# Nanobody variants against a bacterial toxin

Target, a bacterial toxin: MAGYRLTIRAEADVEAIYEYSILNFGLERASTYFDSLFDRFALLARYPGLGHDYGDITPGLRRFEQARHSIYYSRLDDGDVQILRILGQWQDPLRHL

Starting nanobody, numbered sequentially along the chain: ELQLVESGGGLVQAGGSLTVSCAASGFIFFIYAMGWSRQAPGKERELVAAITRSGSIDYADTVKGRFTISRDNAKNTLYLQMNSLKPEDTAMYYCAKSDYPDEFEADYWGQGTQVTVSG

All structures and all gains or losses in binding were computed, and none was checked by experiment.

## Mutant 1: I31L and Y100H

The starting nanobody served as the first parent. Its I31, in CDR1, lay against toxin L6, E11, V14 and F38, while Y100, in CDR3, rested on toxin G3 and Y4 and hydrogen-bonded to toxin D80.

With both replacements, predicted binding was weaker, and the parent was kept. The mutant could not be placed reliably on the toxin, and this pair alone did not show which replacement was responsible.

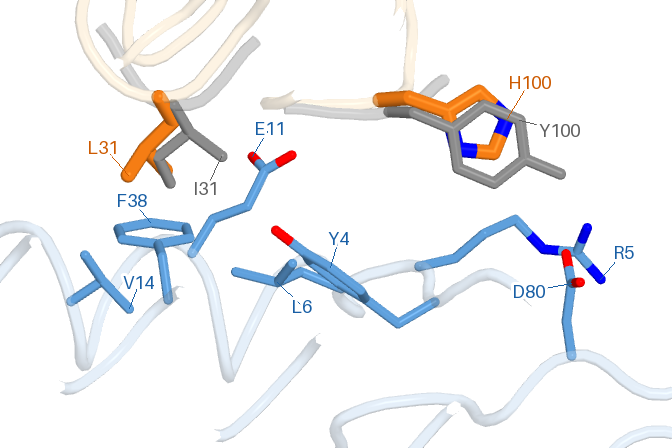
I31L and Y100H near toxin Y4, L6, E11, V14, F38 and D80, with old side chains in gray, new ones in orange and toxin residues in blue. Each close-up shows one of several predicted models, with close polar atoms joined by dashes; the text goes by what most predictions agree on, which may be fewer bonds.

## Mutant 2: Y100D

A short, acidic aspartate took the place of nanobody Y100, the tyrosine that touched toxin G3, Y4 and D80.

This replacement was expected to hurt and was dropped. No dependable model of the complex emerged. Losing the ring probably removed packing, and a carboxylate may have been repelled by toxin D80.

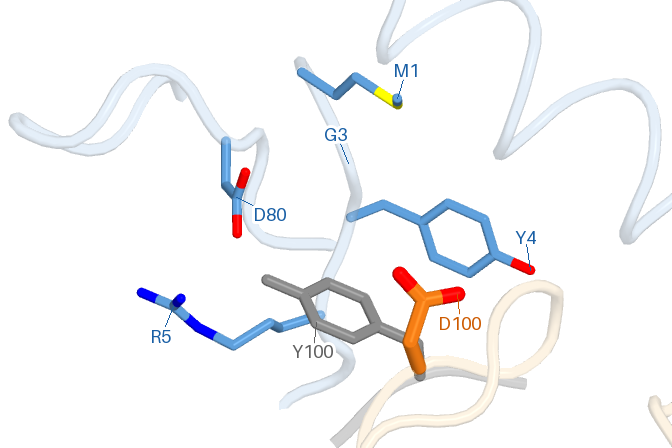
Y100D beside toxin M1, G3, Y4, R5 and D80.

## Mutant 3: P101F

Nanobody P101, in CDR3, sat against the aromatic residues Y4 and F38 of the toxin. It was changed to phenylalanine.

Predicted binding came out weaker than the parent's, so proline stayed. The bound arrangement was uncertain, but phenylalanine may have been too bulky for the site, and it lacked the backbone restraint that proline gives a loop.

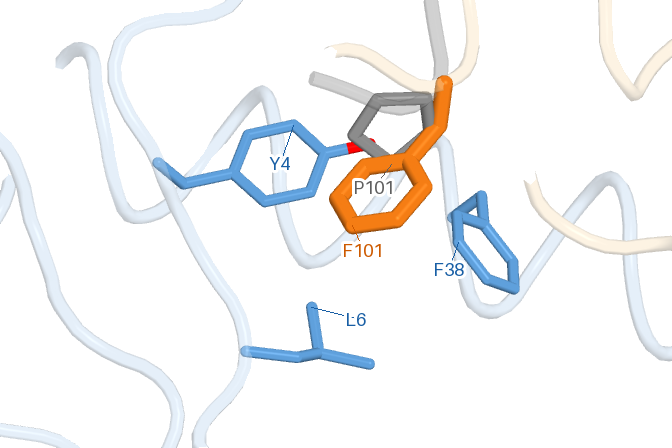
P101F with toxin Y4, L6 and F38.

## Mutant 4: Y100H and P101L

Neighboring CDR3 residues were replaced together: Y100, which contacted toxin G3, Y4 and D80, and P101, which contacted toxin Y4 and F38.

The pair was expected to hurt and was not carried forward. There was no trustworthy structure to inspect. A smaller ring at position 100, a looser backbone at 101, or both could have disturbed the fit around toxin Y4.

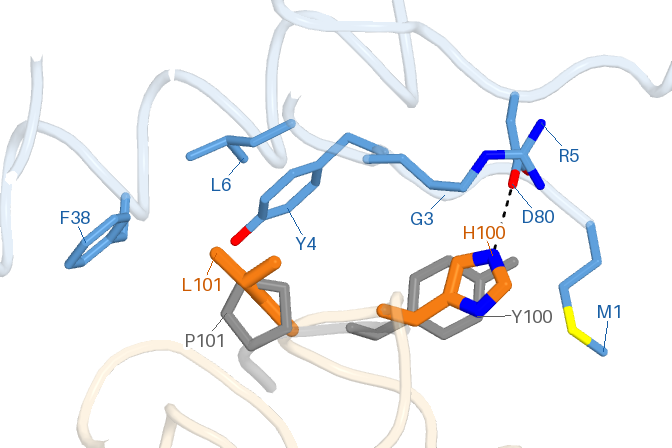
Y100H and P101L near toxin G3, Y4, R5, F38 and D80.

## Mutant 5: E103R

Nanobody E103, in CDR3, touched M1 at the start of the toxin chain. Arginine reversed its charge and lengthened the side chain.

Predicted binding was stronger, and the E103R mutant became the parent. R103 hydrogen-bonded to the backbone of toxin M1. Nearby, nanobody Y100 gained packing against toxin D80, as did nanobody D102 against toxin Y4. Arginine can donate hydrogen bonds where glutamate normally cannot, and the new link may have helped seat the loop.

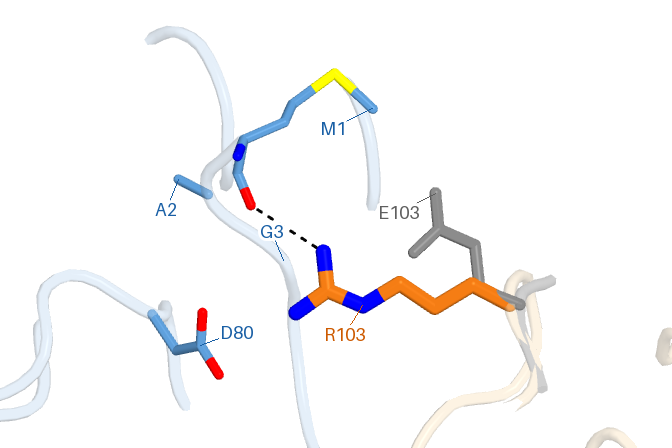
E103R with toxin M1, A2, G3 and D80.

## Mutant 6: I31S

Small, polar serine replaced nanobody I31, which faced a largely nonpolar patch formed by toxin L6, E11, V14 and F38.

Compared with the E103R parent, predicted binding was much weaker, and isoleucine was retained. The modelling did not settle on a binding mode. Serine probably left the patch poorly covered and put a hydroxyl among hydrophobic side chains.

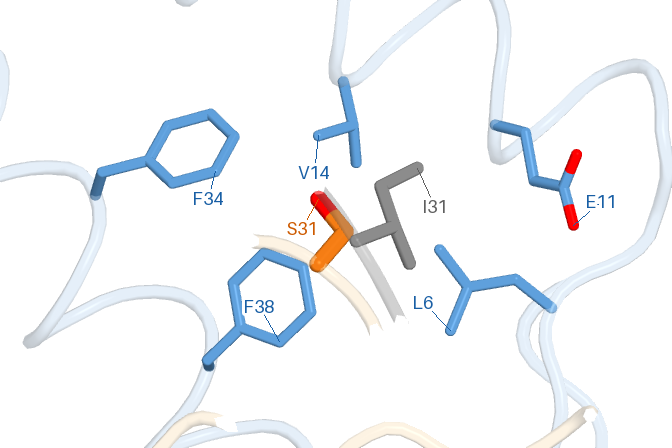
I31S among toxin L6, E11, V14, F34 and F38.

## Mutant 7: P101F

Phenylalanine was again put in place of nanobody P101, next to toxin Y4 and F38, this time in the parent carrying R103.

The replacement was expected to hurt badly and was discarded. Once more the complex could not be modelled with confidence. The likely problems of bulk and loop shape were evidently not offset by R103.

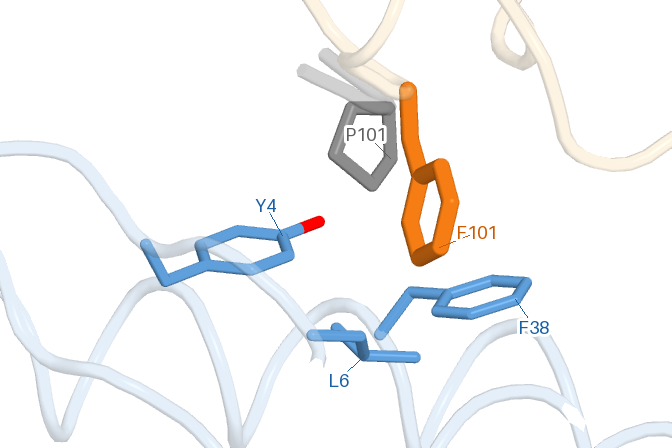
P101F next to toxin Y4, L6 and F38.

## Mutant 8: D102P

Nanobody D102, in CDR3, both hydrogen-bonded to toxin Y4 and lay against it. It was replaced by proline.

Much weaker binding was predicted, leaving the parent unchanged. The mutant's contacts could not be assigned. Proline has neither a polar side chain nor a backbone NH, so it may have removed the hydrogen bond while also bending the loop unfavorably beside nanobody P101.

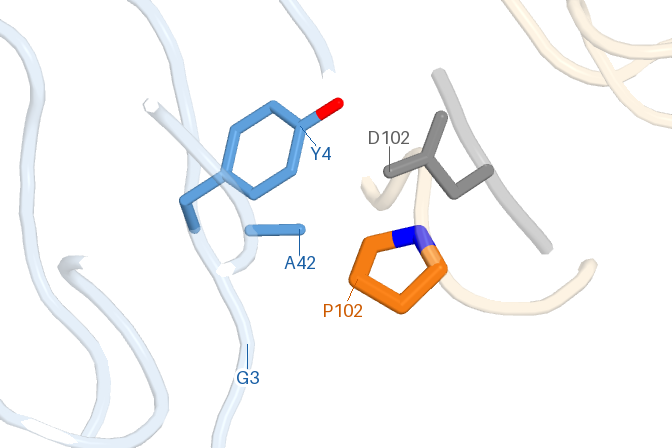
D102P with toxin G3, Y4 and A42.

## Mutant 9: R53K

In CDR2, nanobody R53 formed a salt bridge with toxin D35 and leaned on toxin F38. Lysine offered the same charge on a different side chain.

Predicted binding was far weaker, and arginine was kept. With no reliable placement of the mutant, the cause remained open. Charge alone seemed insufficient, perhaps because arginine's longer reach and flat guanidinium group better suited a site between a carboxylate and an aromatic ring.

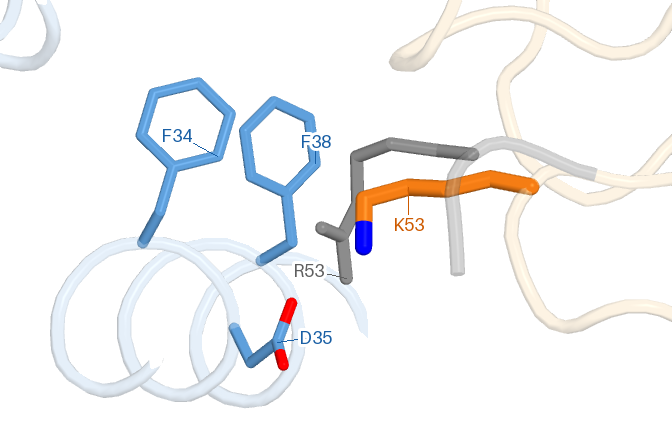
R53K beside toxin F34, D35 and F38.

## Mutant 10: F30A

The ring of nanobody F30, in CDR1, rested on V14 and Y18 of a toxin helix. Alanine reduced the side chain to a methyl group.

This was expected to hurt substantially, and the mutant was set aside. Its position on the toxin was unresolved, but alanine was probably too short to reach that helical surface.

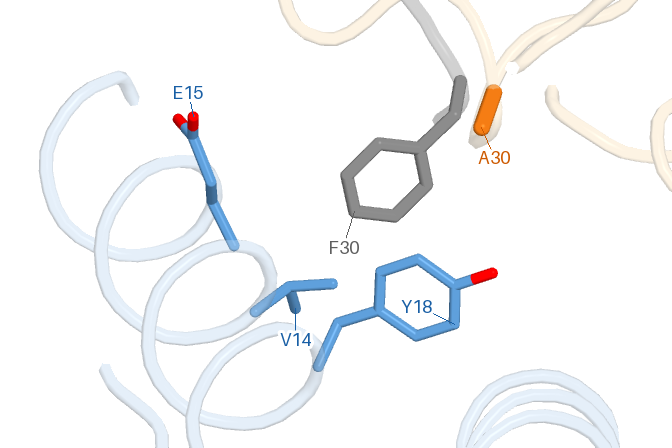
F30A with toxin V14, E15 and Y18.

## Mutant 11: I31L and R103V

Leucine replaced nanobody I31, which touched toxin L6, E11, V14 and F38. Valine replaced nanobody R103, the hydrogen-bond partner of the toxin M1 backbone.

Together they made predicted binding much weaker, and neither was adopted. No credible complex was obtained. A valine side chain could not have kept the hydrogen bond, although the change at position 31 may also have contributed.

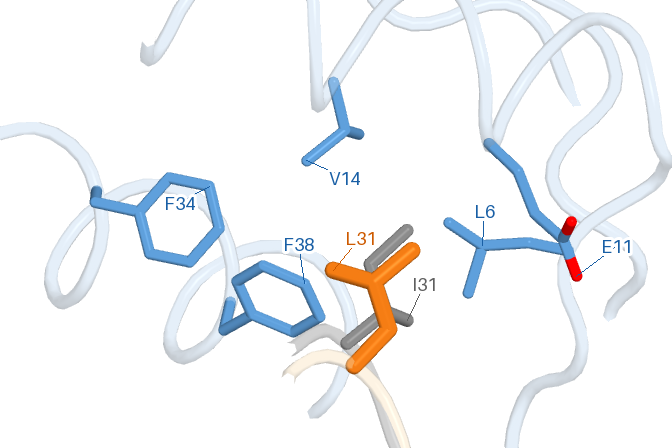
I31L near toxin L6, E11, V14, F34 and F38.

## Mutant 12: Y100R

In the E103R parent, nanobody Y100 lay against toxin G3, Y4, R5 and D80, with hydrogen bonds to R5 and D80. It was changed to arginine.

The replacement was expected to hurt, so tyrosine remained. R100 formed a salt bridge with toxin D80 but also brought its positive charge close to toxin R5. That repulsion and the lost ring packing probably outweighed the bridge. Taken with Y100D, this suggested that a site holding both charges suited neutral tyrosine better than a side chain of either sign.

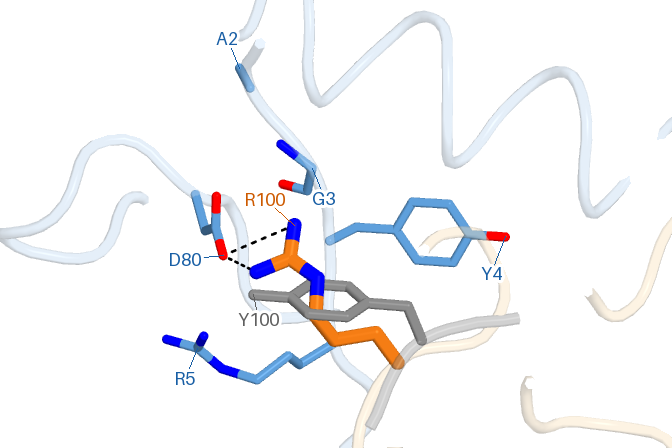
Y100R among toxin A2, G3, Y4, R5 and D80.

## Mutant 13: I31L

Leucine was now tested alone in place of nanobody I31, whose partners were toxin L6, E11, V14 and F38.

Predicted binding was weaker, and the parent stood. L31 still touched toxin E11 and F38 but no longer reached L6 or V14. Since leucine and isoleucine are the same size, the position of the branch probably mattered. The larger predicted loss in mutant 11 suggested that R103V had carried a cost of its own.

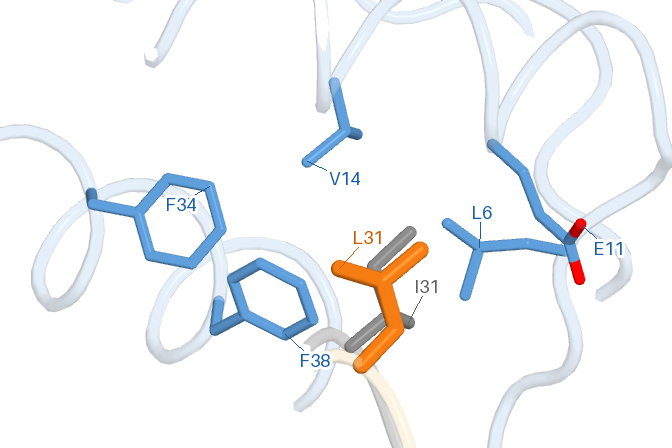
I31L with toxin L6, E11, V14, F34 and F38.

## Mutant 14: R53K and Y100N

Nanobody R53, which engaged toxin D35 and F38, became lysine. Nanobody Y100, which engaged toxin G3, Y4, R5 and D80, became asparagine.

The combination was expected to hurt greatly and was not retained. It yielded no well-defined complex. R53K had already caused a large predicted loss by itself, so little could be concluded about Y100N.

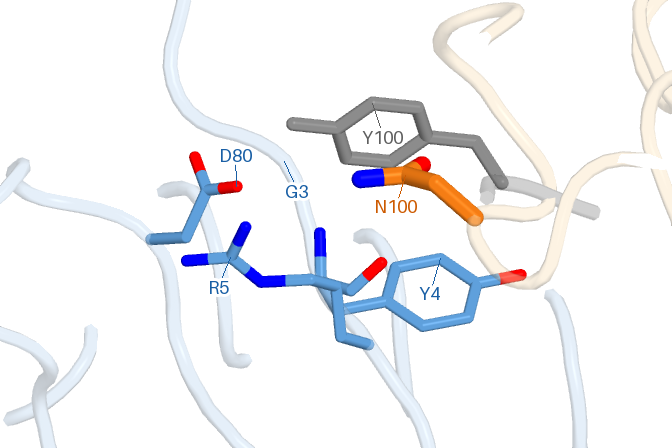
Y100N beside toxin G3, Y4, R5 and D80.

## Mutant 15: I28F

Nanobody I28, in CDR1, touched E11 and E15 on a toxin helix. Phenylalanine introduced a larger, flat side chain there.

Predicted binding was much stronger, and the new parent carried both I28F and E103R. F28 kept the contacts with toxin E11 and E15, extended to toxin V14, Y18 and F34, and made a backbone hydrogen bond to E11. Meanwhile, nanobody I31 lost contact with toxin E11 and V14 and picked up toxin F34. The ring probably filled a hydrophobic, partly aromatic surface that isoleucine had been too small to span.

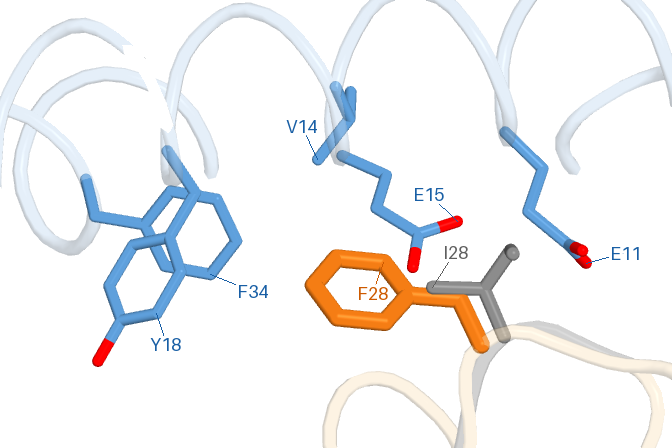
I28F among toxin E11, V14, E15, Y18 and F34.

## Mutant 16: F30R and E105S

In this parent, nanobody F30 lay against toxin Y18 and F34, whereas E105, in CDR3, had no consistent contact with the toxin. They became arginine and serine, respectively.

The pair was expected to help, and both replacements joined the parent. R30 stayed against toxin Y18 and added a hydrogen bond to it, though the contact with toxin F34 was lost. S105 likewise had no regular partner on the toxin. The gain could have come from the hydrogen bond, from a more positive nanobody facing several acidic residues, or from both, since neither replacement was tested alone.

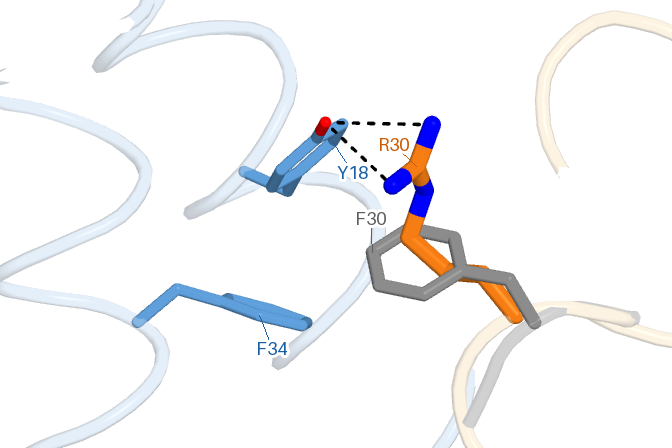
F30R with toxin Y18 and F34.

## Mutant 17: R30L and R53K

Leucine replaced nanobody R30, which touched and hydrogen-bonded to toxin Y18. Lysine replaced nanobody R53, the partner of toxin D35 and F38.

Weaker binding was predicted, so both arginines stayed. L30 lay against toxin Y18 and F34 without the hydrogen bond. K53 kept the salt bridge to toxin D35 and touched toxin F34 and F38, and nanobody R103 gained a salt bridge to toxin D80. These contacts did not clearly explain the outcome. The missing hydrogen bond may have mattered, and mutant 9 made R53K a plausible cause too.

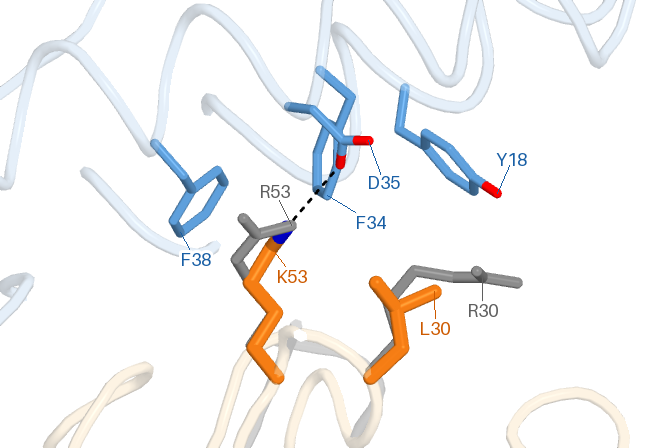
R30L and R53K near toxin Y18, F34, D35 and F38.

## Mutant 18: P101H

Histidine was substituted for nanobody P101, which still sat against toxin Y4 and F38.

Predicted binding was far weaker, and proline was retained. H101 kept both contacts and also reached toxin L6, while nanobody I31 regained contact with toxin E11, so the contacts alone did not account for the loss. Burying a polar ring may have been costly. As with phenylalanine and leucine here, added bulk or a less constrained loop was also a possible cause.

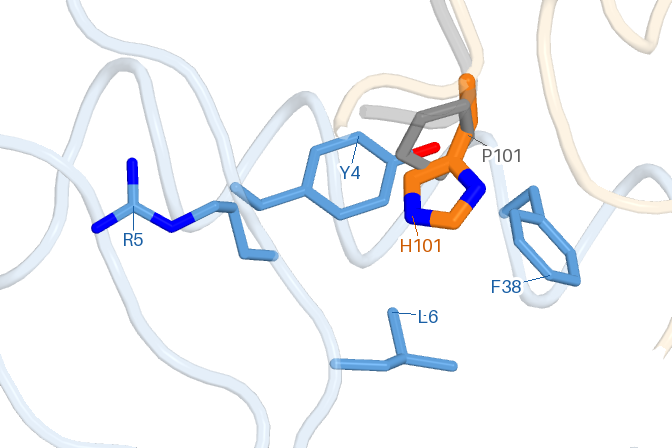
P101H with toxin Y4, R5, L6 and F38.

## Final design: I28F, F30R, E103R and E105S

Mutant 16 ranked best in the series. Its predicted binding was much stronger than that of the starting nanobody, and its interface was modelled with confidence.

Final nanobody: ELQLVESGGGLVQAGGSLTVSCAASGFFFRIYAMGWSRQAPGKERELVAAITRSGSIDYADTVKGRFTISRDNAKNTLYLQMNSLKPEDTAMYYCAKSDYPDRFSADYWGQGTQVTVSG

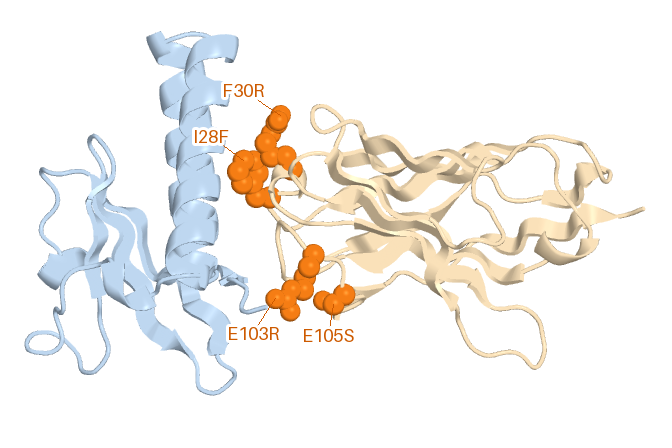
The whole final complex, with the toxin in pale blue, the nanobody in pale orange and the side chains from I28F, F30R, E103R and E105S as orange spheres.

## What the predictions favored against this toxin

On the toxin's helices, the predictions favored a large aromatic residue at nanobody position 28, spanning toxin E11, V14, E15, Y18 and F34. Position 30 appeared to need enough length to reach toxin Y18, with arginine doing best when paired with E105S. Isoleucine was preferred at 31, finally lying against toxin F34 and F38, and arginine at 53, against toxin D35 and F38. Nanobody Y32 hydrogen-bonded to toxin E11 but was never varied.

Around the toxin's N-terminal segment and D80, the predictions favored a CDR3 with neutral, hydrogen-bonding tyrosine at 100, compact proline at 101, aspartate over proline at 102, and arginine at 103 to reach the toxin M1 backbone. Nanobody D99 touched toxin R5 but also went untested.

The changes to avoid, by these predictions, were small side chains at 30 or 31, either charge at 100, bulkier residues at 101 and proline at 102. Even the conservative replacements I31L and R53K were expected to hurt, which suggested that this surface selected for side-chain shape as well as hydrophobicity and charge.